# Fitting a helical minibinder to a DUF4426 sheet

The DUF4426 domain-containing protein from Pasteurellaceae offers a binder a chemically mixed surface: β-strands on which hydrophobic side chains lie among glutamines and charged groups. A 91-residue minibinder has to cover the greasy parts without stranding polar groups away from water. All structures and binding effects here are computed predictions, not experimental findings.

Target sequence: MKKLIPIAFLAFSSLVSANSEEQIKLAIQEQKPMAVIRVFDTSVKPYKVIEGNKLSRSKPRQVCLHVLNVPVQEQNLFAQYVRAPGPIEVNVPNAKVQMEDNKKNFLIVFDMMKTEIRDNTPTQCWTFGKQDPIGTYKLDAQFNDIVFKNIEFKLLK

Starting binder: MTDDEEFEELLARVSNPKKREIFRAIREIAREQGMSEEEIRERMREAVEASLEGLGPFVLFIFARTASQAMEFLEALRRKFPFEDLFGDDQ

A model of the two together, with the target as the first chain:
Amino acid sequence: MKKLIPIAFLAFSSLVSANSEEQIKLAIQEQKPMAVIRVFDTSVKPYKVIEGNKLSRSKPRQVCLHVLNVPVQEQNLFAQYVRAPGPIEVNVPNAKVQMEDNKKNFLIVFDMMKTEIRDNTPTQCWTFGKQDPIGTYKLDAQFNDIVFKNIEFKLLK
Amino acid sequence: MTDDEEFEELLARVSNPKKREIFRAIREIAREQGMSEEEIRERMREAVEASLEGLGPFVLFIFARTASQAMEFLEALRRKFPFEDLFGDDQ
């Protein structure tokens, strides 16, 4: 009996940095594992998508990392390695967080149950305050055995 | 072929000497945590293959099934290696 070897899908999301809702729709149609950034205006209900990957730290905004077209297990591992543009304090109470000594780079690791994943789309969102450093945030992410590199968003005044 | 010889043959495929040291450390940590030599061999092969495909920073999670396990490996490795060595690209 031939053993089916799990294939690790190497998904690089470098094209995600030029984000548009049209690119996200194409990714969903292609059924290819991808990581995408969405920015939301949280001052209105339902939250409104703001095009691109930039958000003001002084307006009611959140940025979300969505992982598309991946198998979802009953229990999943979701990890993010974040390189901030300056020293930052991170508060994610439902995750394990490991900060580098420089206070700029950190690892976040979640155990995610299937019941916590809406529409088979693992998602992690961030909000920012005026203490958070302005600039480009660079992320690498892993969902189970699938890695996504070169994810970016930019925090503005 | 002994387990040590097989492991060193696998590591020879890794050109970065810092990454080879990291893999040796992972192997020892897995032993200290009670993982069998057979399971270590299988997971180490997967981890080296992933590293050769450019997945180096996250290869540590091949040995972990939970966030707590992943952090135990990371904490043990941090005593010897900075994050840049663990999570940097092989380019």
């Amino acid at each position: 009996m031939k053993k089916l070897i799990p294939i690790a899908f190497l998904a690089f999301s470098s094209l995600v940095s030029a984000n548009s809702e049209e690119q996200i729709k194409l990714a969903i149609q292609e059924q290819k594992p991808m990581a995408v950034i969405r920015v939301f205006d949280t001052s209105v209900k339902p939250y409104k998508v703001i095009e691109g990957n930039k958000l003001s730290r002084s307006k009611p905004r959140q940025v979300c990392l969505h992982v598309l077209n991946v198998p979802v297990q009953e229990q999943n591992l979701f990890a993010q390695y974040v390189r901030a543009p300056g020293p930052i304090e991170v508060n994610v109470p439902n995750a394990k967080v490991q900060m580098e000594d420089n206070k700029k780079n950190f690892l976040i690791v979640f155990d995610m149950m299937k019941t916590e994943i809406r529409d088979n789309t693992p998602t992690q969102c961030w909000t920012f305050g005026k203490q958070d450093p302005i600039g480009t945030y660079k992320l690498d992410a892993q969902f189970n055995d699938i890695v996504f590199k070169n994810i970016e968003f930019k925090l503005l005044k | 072929m002994t387990d040590d010889e097989e492991f060193e043959e696998l590591l020879a495929r890794v050109s970065n000497p810092k990454k080879r040291e990291i893999f040796r450390a992972i192997r020892e940590i897995a032993r200290e945590q009670g993982m069998s030599e057979e399971e270590i061999r299988e997971r180490m092969r997967e981890a080296v293959e992933a590293s050769l495909e450019g997945l180096g920073p996250f290869v540590l999670f091949i040995f972990a099934r939970t966030a707590s396990q992943a952090m135990e490996f990371l904490e043990a490795l941090r005593r010897k290696f900075p994050f840049e060595d663990l999570f940097g690209d092989d380019q």

Residues belong to the binder unless labelled as the target's. Each design mutates the running best, initially the starting binder.

## The central sheet and its flanks

The first design combines F58I and R78L. F58, in helix 4, rests against target A79, Y81, D140, A141, Q142 and V147, while R78, in helix 5, grazes target Q98, M99 and D101. For this binder, the pair is predicted to be roughly binding-neutral, and it is not kept. I58 covers a smaller patch, target Q142, D145 and V147, and L78 meets target Q98, so a gain may offset a loss.

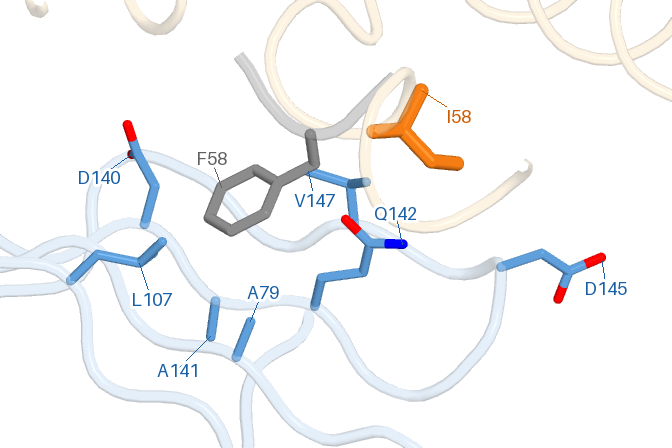
F58I beside target A79, Q142 and V147, with the old side chain gray, the new one orange and target residues blue. In every panel, a dashed line is a polar contact in that particular model; a bond that most other predictions lack is treated as absent in the text.

Next come A67F, S68D and F83Y. In helix 5, A67 touches target V109 and forms a backbone hydrogen bond to target D111, while S68 skims target K96. F83, in helix 6, contacts target Y81 and E100. Predicted affinity falls below the running best. No reliable pose emerges, but a phenyl ring may be too bulky where the backbone approaches so closely.

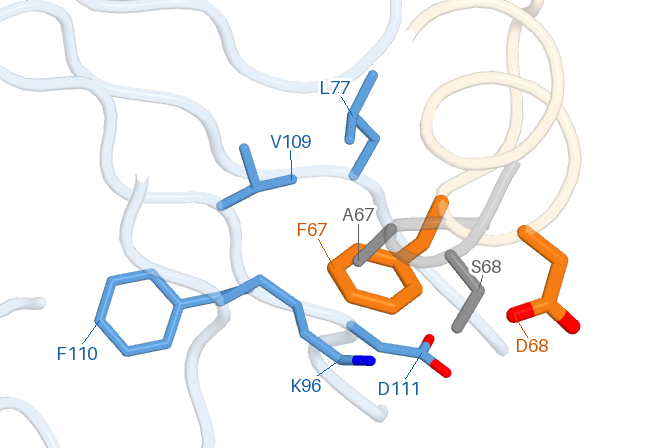
A67F and S68D with target K96, V109 and D111.

F58Y, F61S and A67I alter two of those contacts plus F61, which lies in helix 4 against target L77, A79, L107, V109 and Q142. The binder is now expected to bind less readily. Its placement is uncertain, though serine plausibly leaves the hydrophobic patch poorly covered.

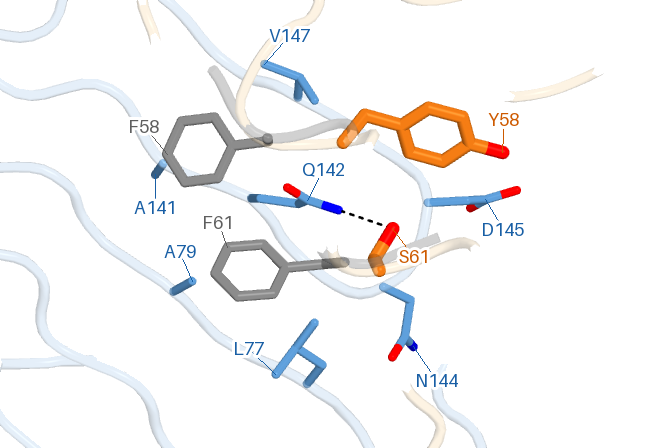
F58Y and F61S with target L77, A79, Q142 and V147.

F58W and F61S replace both rings that meet target A79 and Q142, leaving A67 alone. The pair hinders modelled binding and yields no dependable pose. Serine is again a suspect, although tryptophan could also fit badly.

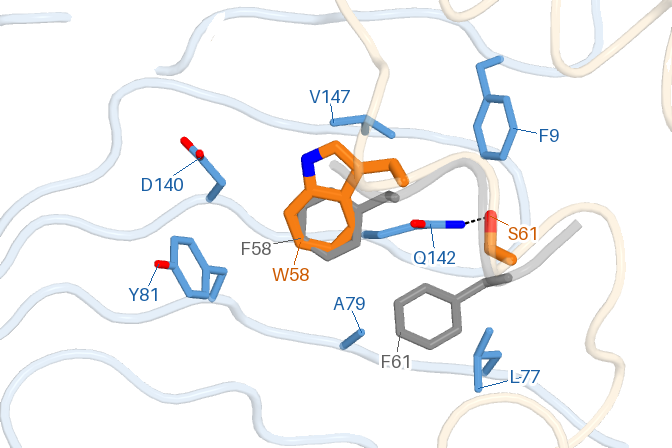
F58W and F61S with target L77, A79, Y81 and Q142.

L74V, R78H and F83R address the flank where helix 5's L74 and R78 approach target Q98 and F83 meets target Y81 and E100. Computed affinity is diminished, with the geometry unresolved. Shortening L74 and putting a charge at 83 may sacrifice nonpolar contact.

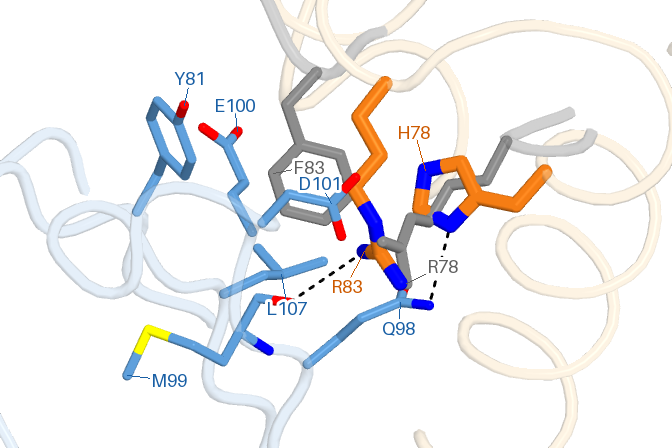
F83R and R78H with target Y81, Q98 and E100.

Another design joins F58M, at the centre, with the loop mutations L55M and T66R. L55 leans on target V147, and T66 brushes target Q75, L77 and D111. The binder is predicted to engage less readily. Without a trustworthy structure, the cause stays open.

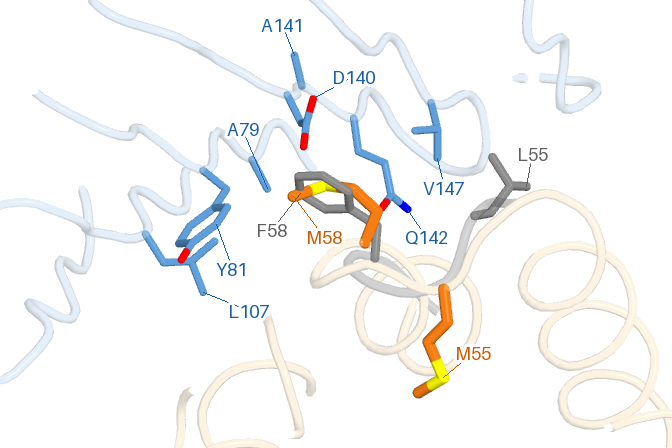
F58M and L55M with target Y81, Q142 and V147.

F58I returns to the central patch with E53D and R78A. E53, in helix 3, has no steady partner, and R78 only grazes the flank. For this binder, the combination hinders predicted binding and leaves the pose uncertain. Since F58I is tolerated alongside R78L, its new companions probably account for the difference.

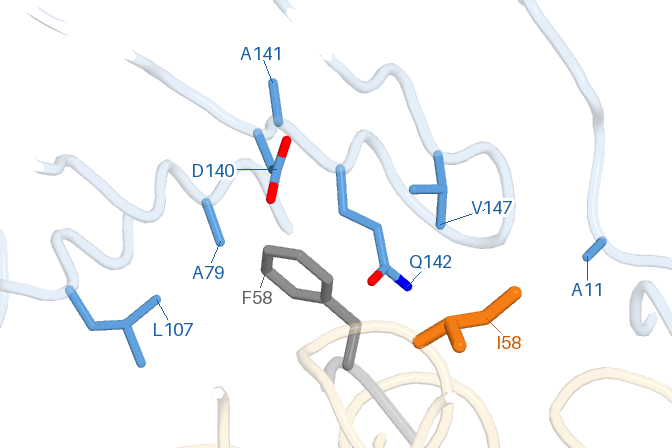
F58I with target A79, D140, Q142 and V147.

R78A is then paired with F87M, which replaces a helix 6 ring lying on target Y81 and L107. Modelled affinity drops, so the starting binder remains the running best. No pose is convincing, and either the lost ring or the shortened side chain at 78 could be responsible.

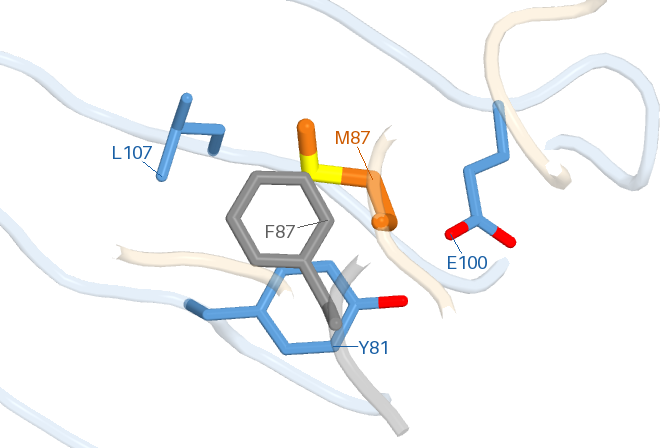
F87M with target Y81, E100 and L107.

## Helix 4 and the approach to target V147

L55G, F61L and F83M change the contact with target V147, the ring over target L77 and A79, and the ring beside target Y81, respectively. The binder is now predicted to bind more readily, and all three carry forward. G55 grazes target K149, L61 touches its patch only lightly, and M83 settles against target Q98. Meanwhile M71 loses target Q98, and E46 nears the like-charged target D145. These contacts do not explain the gain.

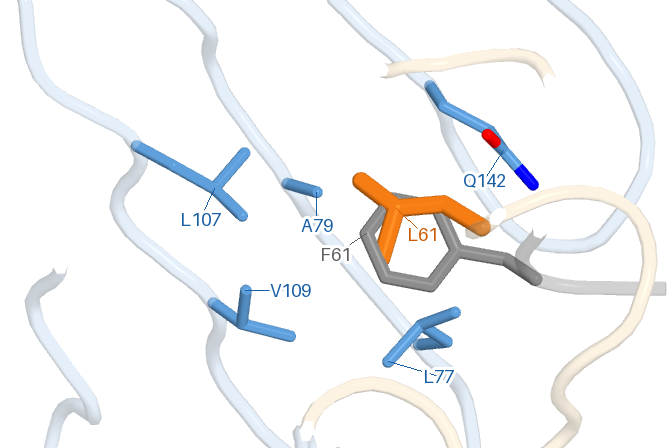
F61L with target L77, A79, L107, V109 and Q142.

A50Q, E53Q and I62Q introduce glutamines. A50 and E53 in helix 3 lack steady contacts, while I62 in helix 4 skims target Q142. Computed affinity improves, making this the running best. Q50 reaches target V147, Q53 brushes target K149, Q62 lightly meets target Q142 and D145, and P57 gains target L107. Neutral amides may suit this partly polar rim, though no single mutation can be credited.

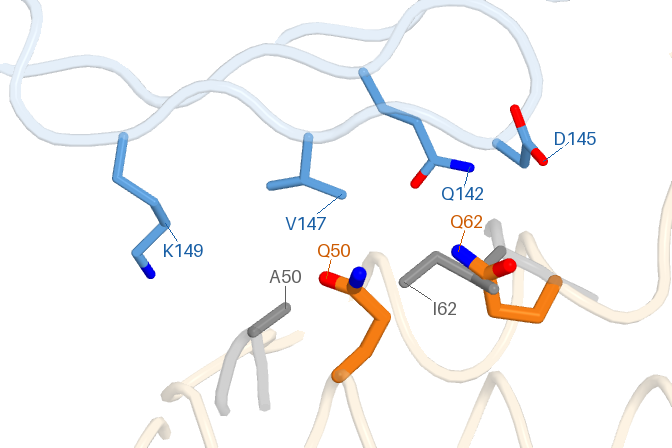
I62Q and A50Q with target Q142, D145 and V147.

Q53E and G55L restore starting residues at two positions that graze target K149. The binder is expected to bind less readily, and neither is kept. L55 lies against target V147 and K149, while E53 still makes only glancing contact with that lysine. Its charge may cost hydration without earning a firm salt bridge, or leucine may compete with Q50 for target V147.

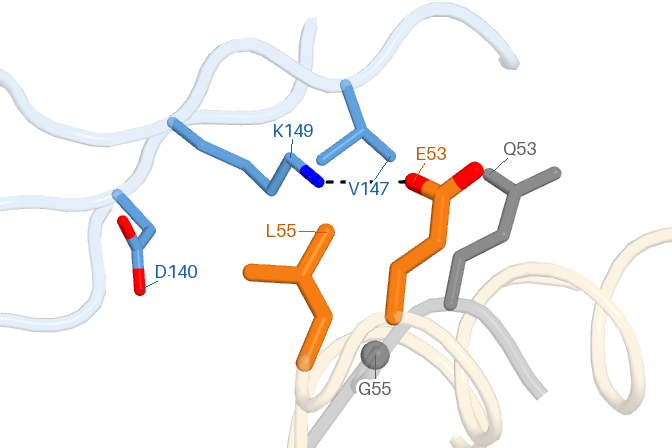
G55L and Q53E with target D140, V147 and K149.

## Across the strands, from target D111 to K149

The next design carries P57R, L61F and D89S. P57, in helix 4, sits on target Y81 and L107; L61 lightly touches target L77, A79 and Q142; and loop residue D89 skims target R83. Together the mutations greatly hinder predicted binding. F61 recovers its broad contacts, but R57 and S89 find no steady partner, and F87 loses target E100. Losing proline's packing and rigidity is a plausible cause.

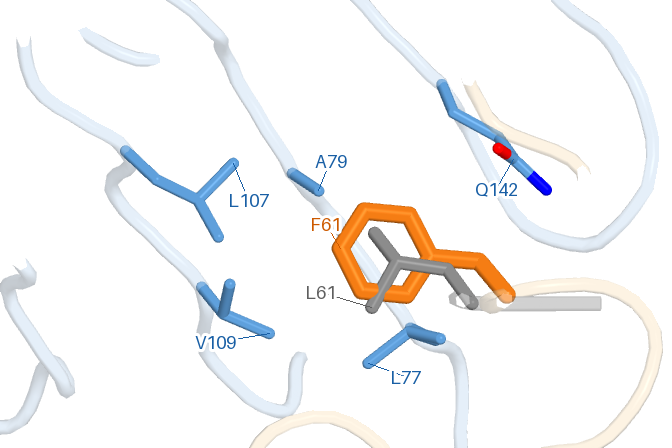
L61F with target L77, A79, L107, V109 and Q142.

A67E, A70V and F87W enlarge two helix 5 alanines near target V109 and the ring spanning target Y81, Q98, E100 and L107. Modelled affinity falls far below the running best. The binder shifts, with V70 on target L77 and V109 and W87 extending to target A79 and D140. E67 hydrogen-bonds to the target backbone but brings its charge close to target D111. Repulsion and crowding may outweigh the added contacts.

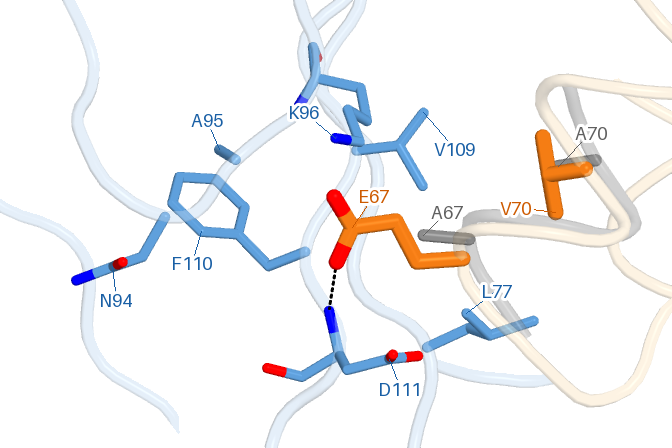
A67E and A70V with target L77, K96, V109 and D111.

F58N, A67K and L74S replace the central ring, the alanine beside target V109 and F110, and the leucine on target Q98. The binder is predicted to bind far less readily and cannot be placed reliably. Polar replacements probably strip away too much hydrophobic surface.

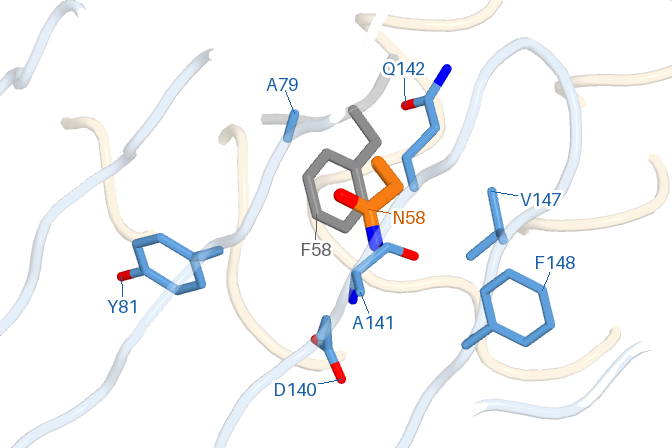
F58N with target A79, Y81, Q142 and V147.

Q50A and G55L change the glutamine resting on target V147 and the glycine near target K149. For this binder, the pair helps predicted binding and is kept. A50 grazes target F9, while L55 covers target D140, V147 and K149. F58 gains target L107 as P57 loses it, and L61 settles onto target L77 and A79. Because G55L fares worse alongside Q53E, its value seems to depend on its neighbours at 50 and 53.

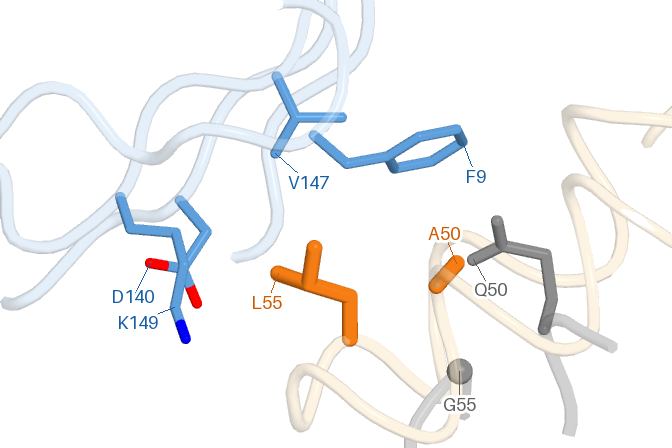
G55L and Q50A with target F9, D140, V147 and K149.

## The assembled interface

This last design is the best overall and is predicted to bind far better than the start. It differs by E53Q, F61L, I62Q and F83M.

Final binder: MTDDEEFEELLARVSNPKKREIFRAIREIAREQGMSEEEIRERMREAVEASLQGLGPFVLLQFARTASQAMEFLEALRRKFPMEDLFGDDQ

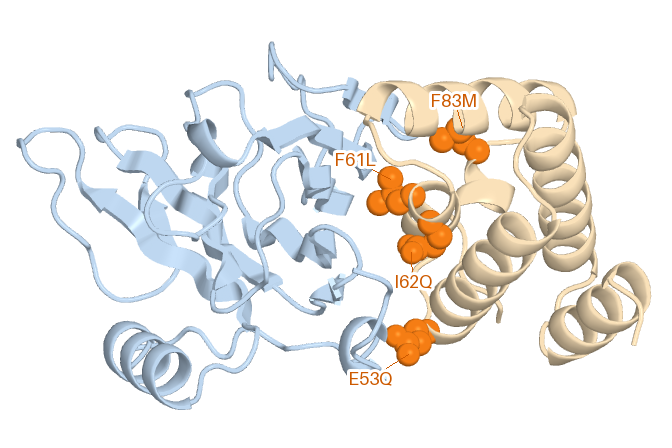
The final complex, with the target pale blue, the binder pale orange and side chains that differ from the start as orange spheres.

The predictions favor a hydrophobic centre: F58 against target Y81, L107 and Q142, P57 on target Y81, L61 over target L77, A79 and V109, and L55 on target V147. At the rim they favor neutral amides, with Q53 against target F9 and hydrogen-bonding through backbone to target K149, and Q62 hydrogen-bonding to target Q142.

On the other flank, the favored design keeps A67 small beside target D111 and surrounds target Q98 with nonpolar M71, L74, M83 and F87, plus a hydrogen bond from R78. Designs with bulk or charge at 67, arginine at 57 or 83, or small polar residues at 58, 61 or 74 are all disfavored. Since these mutations always come in groups, each preference remains an inference.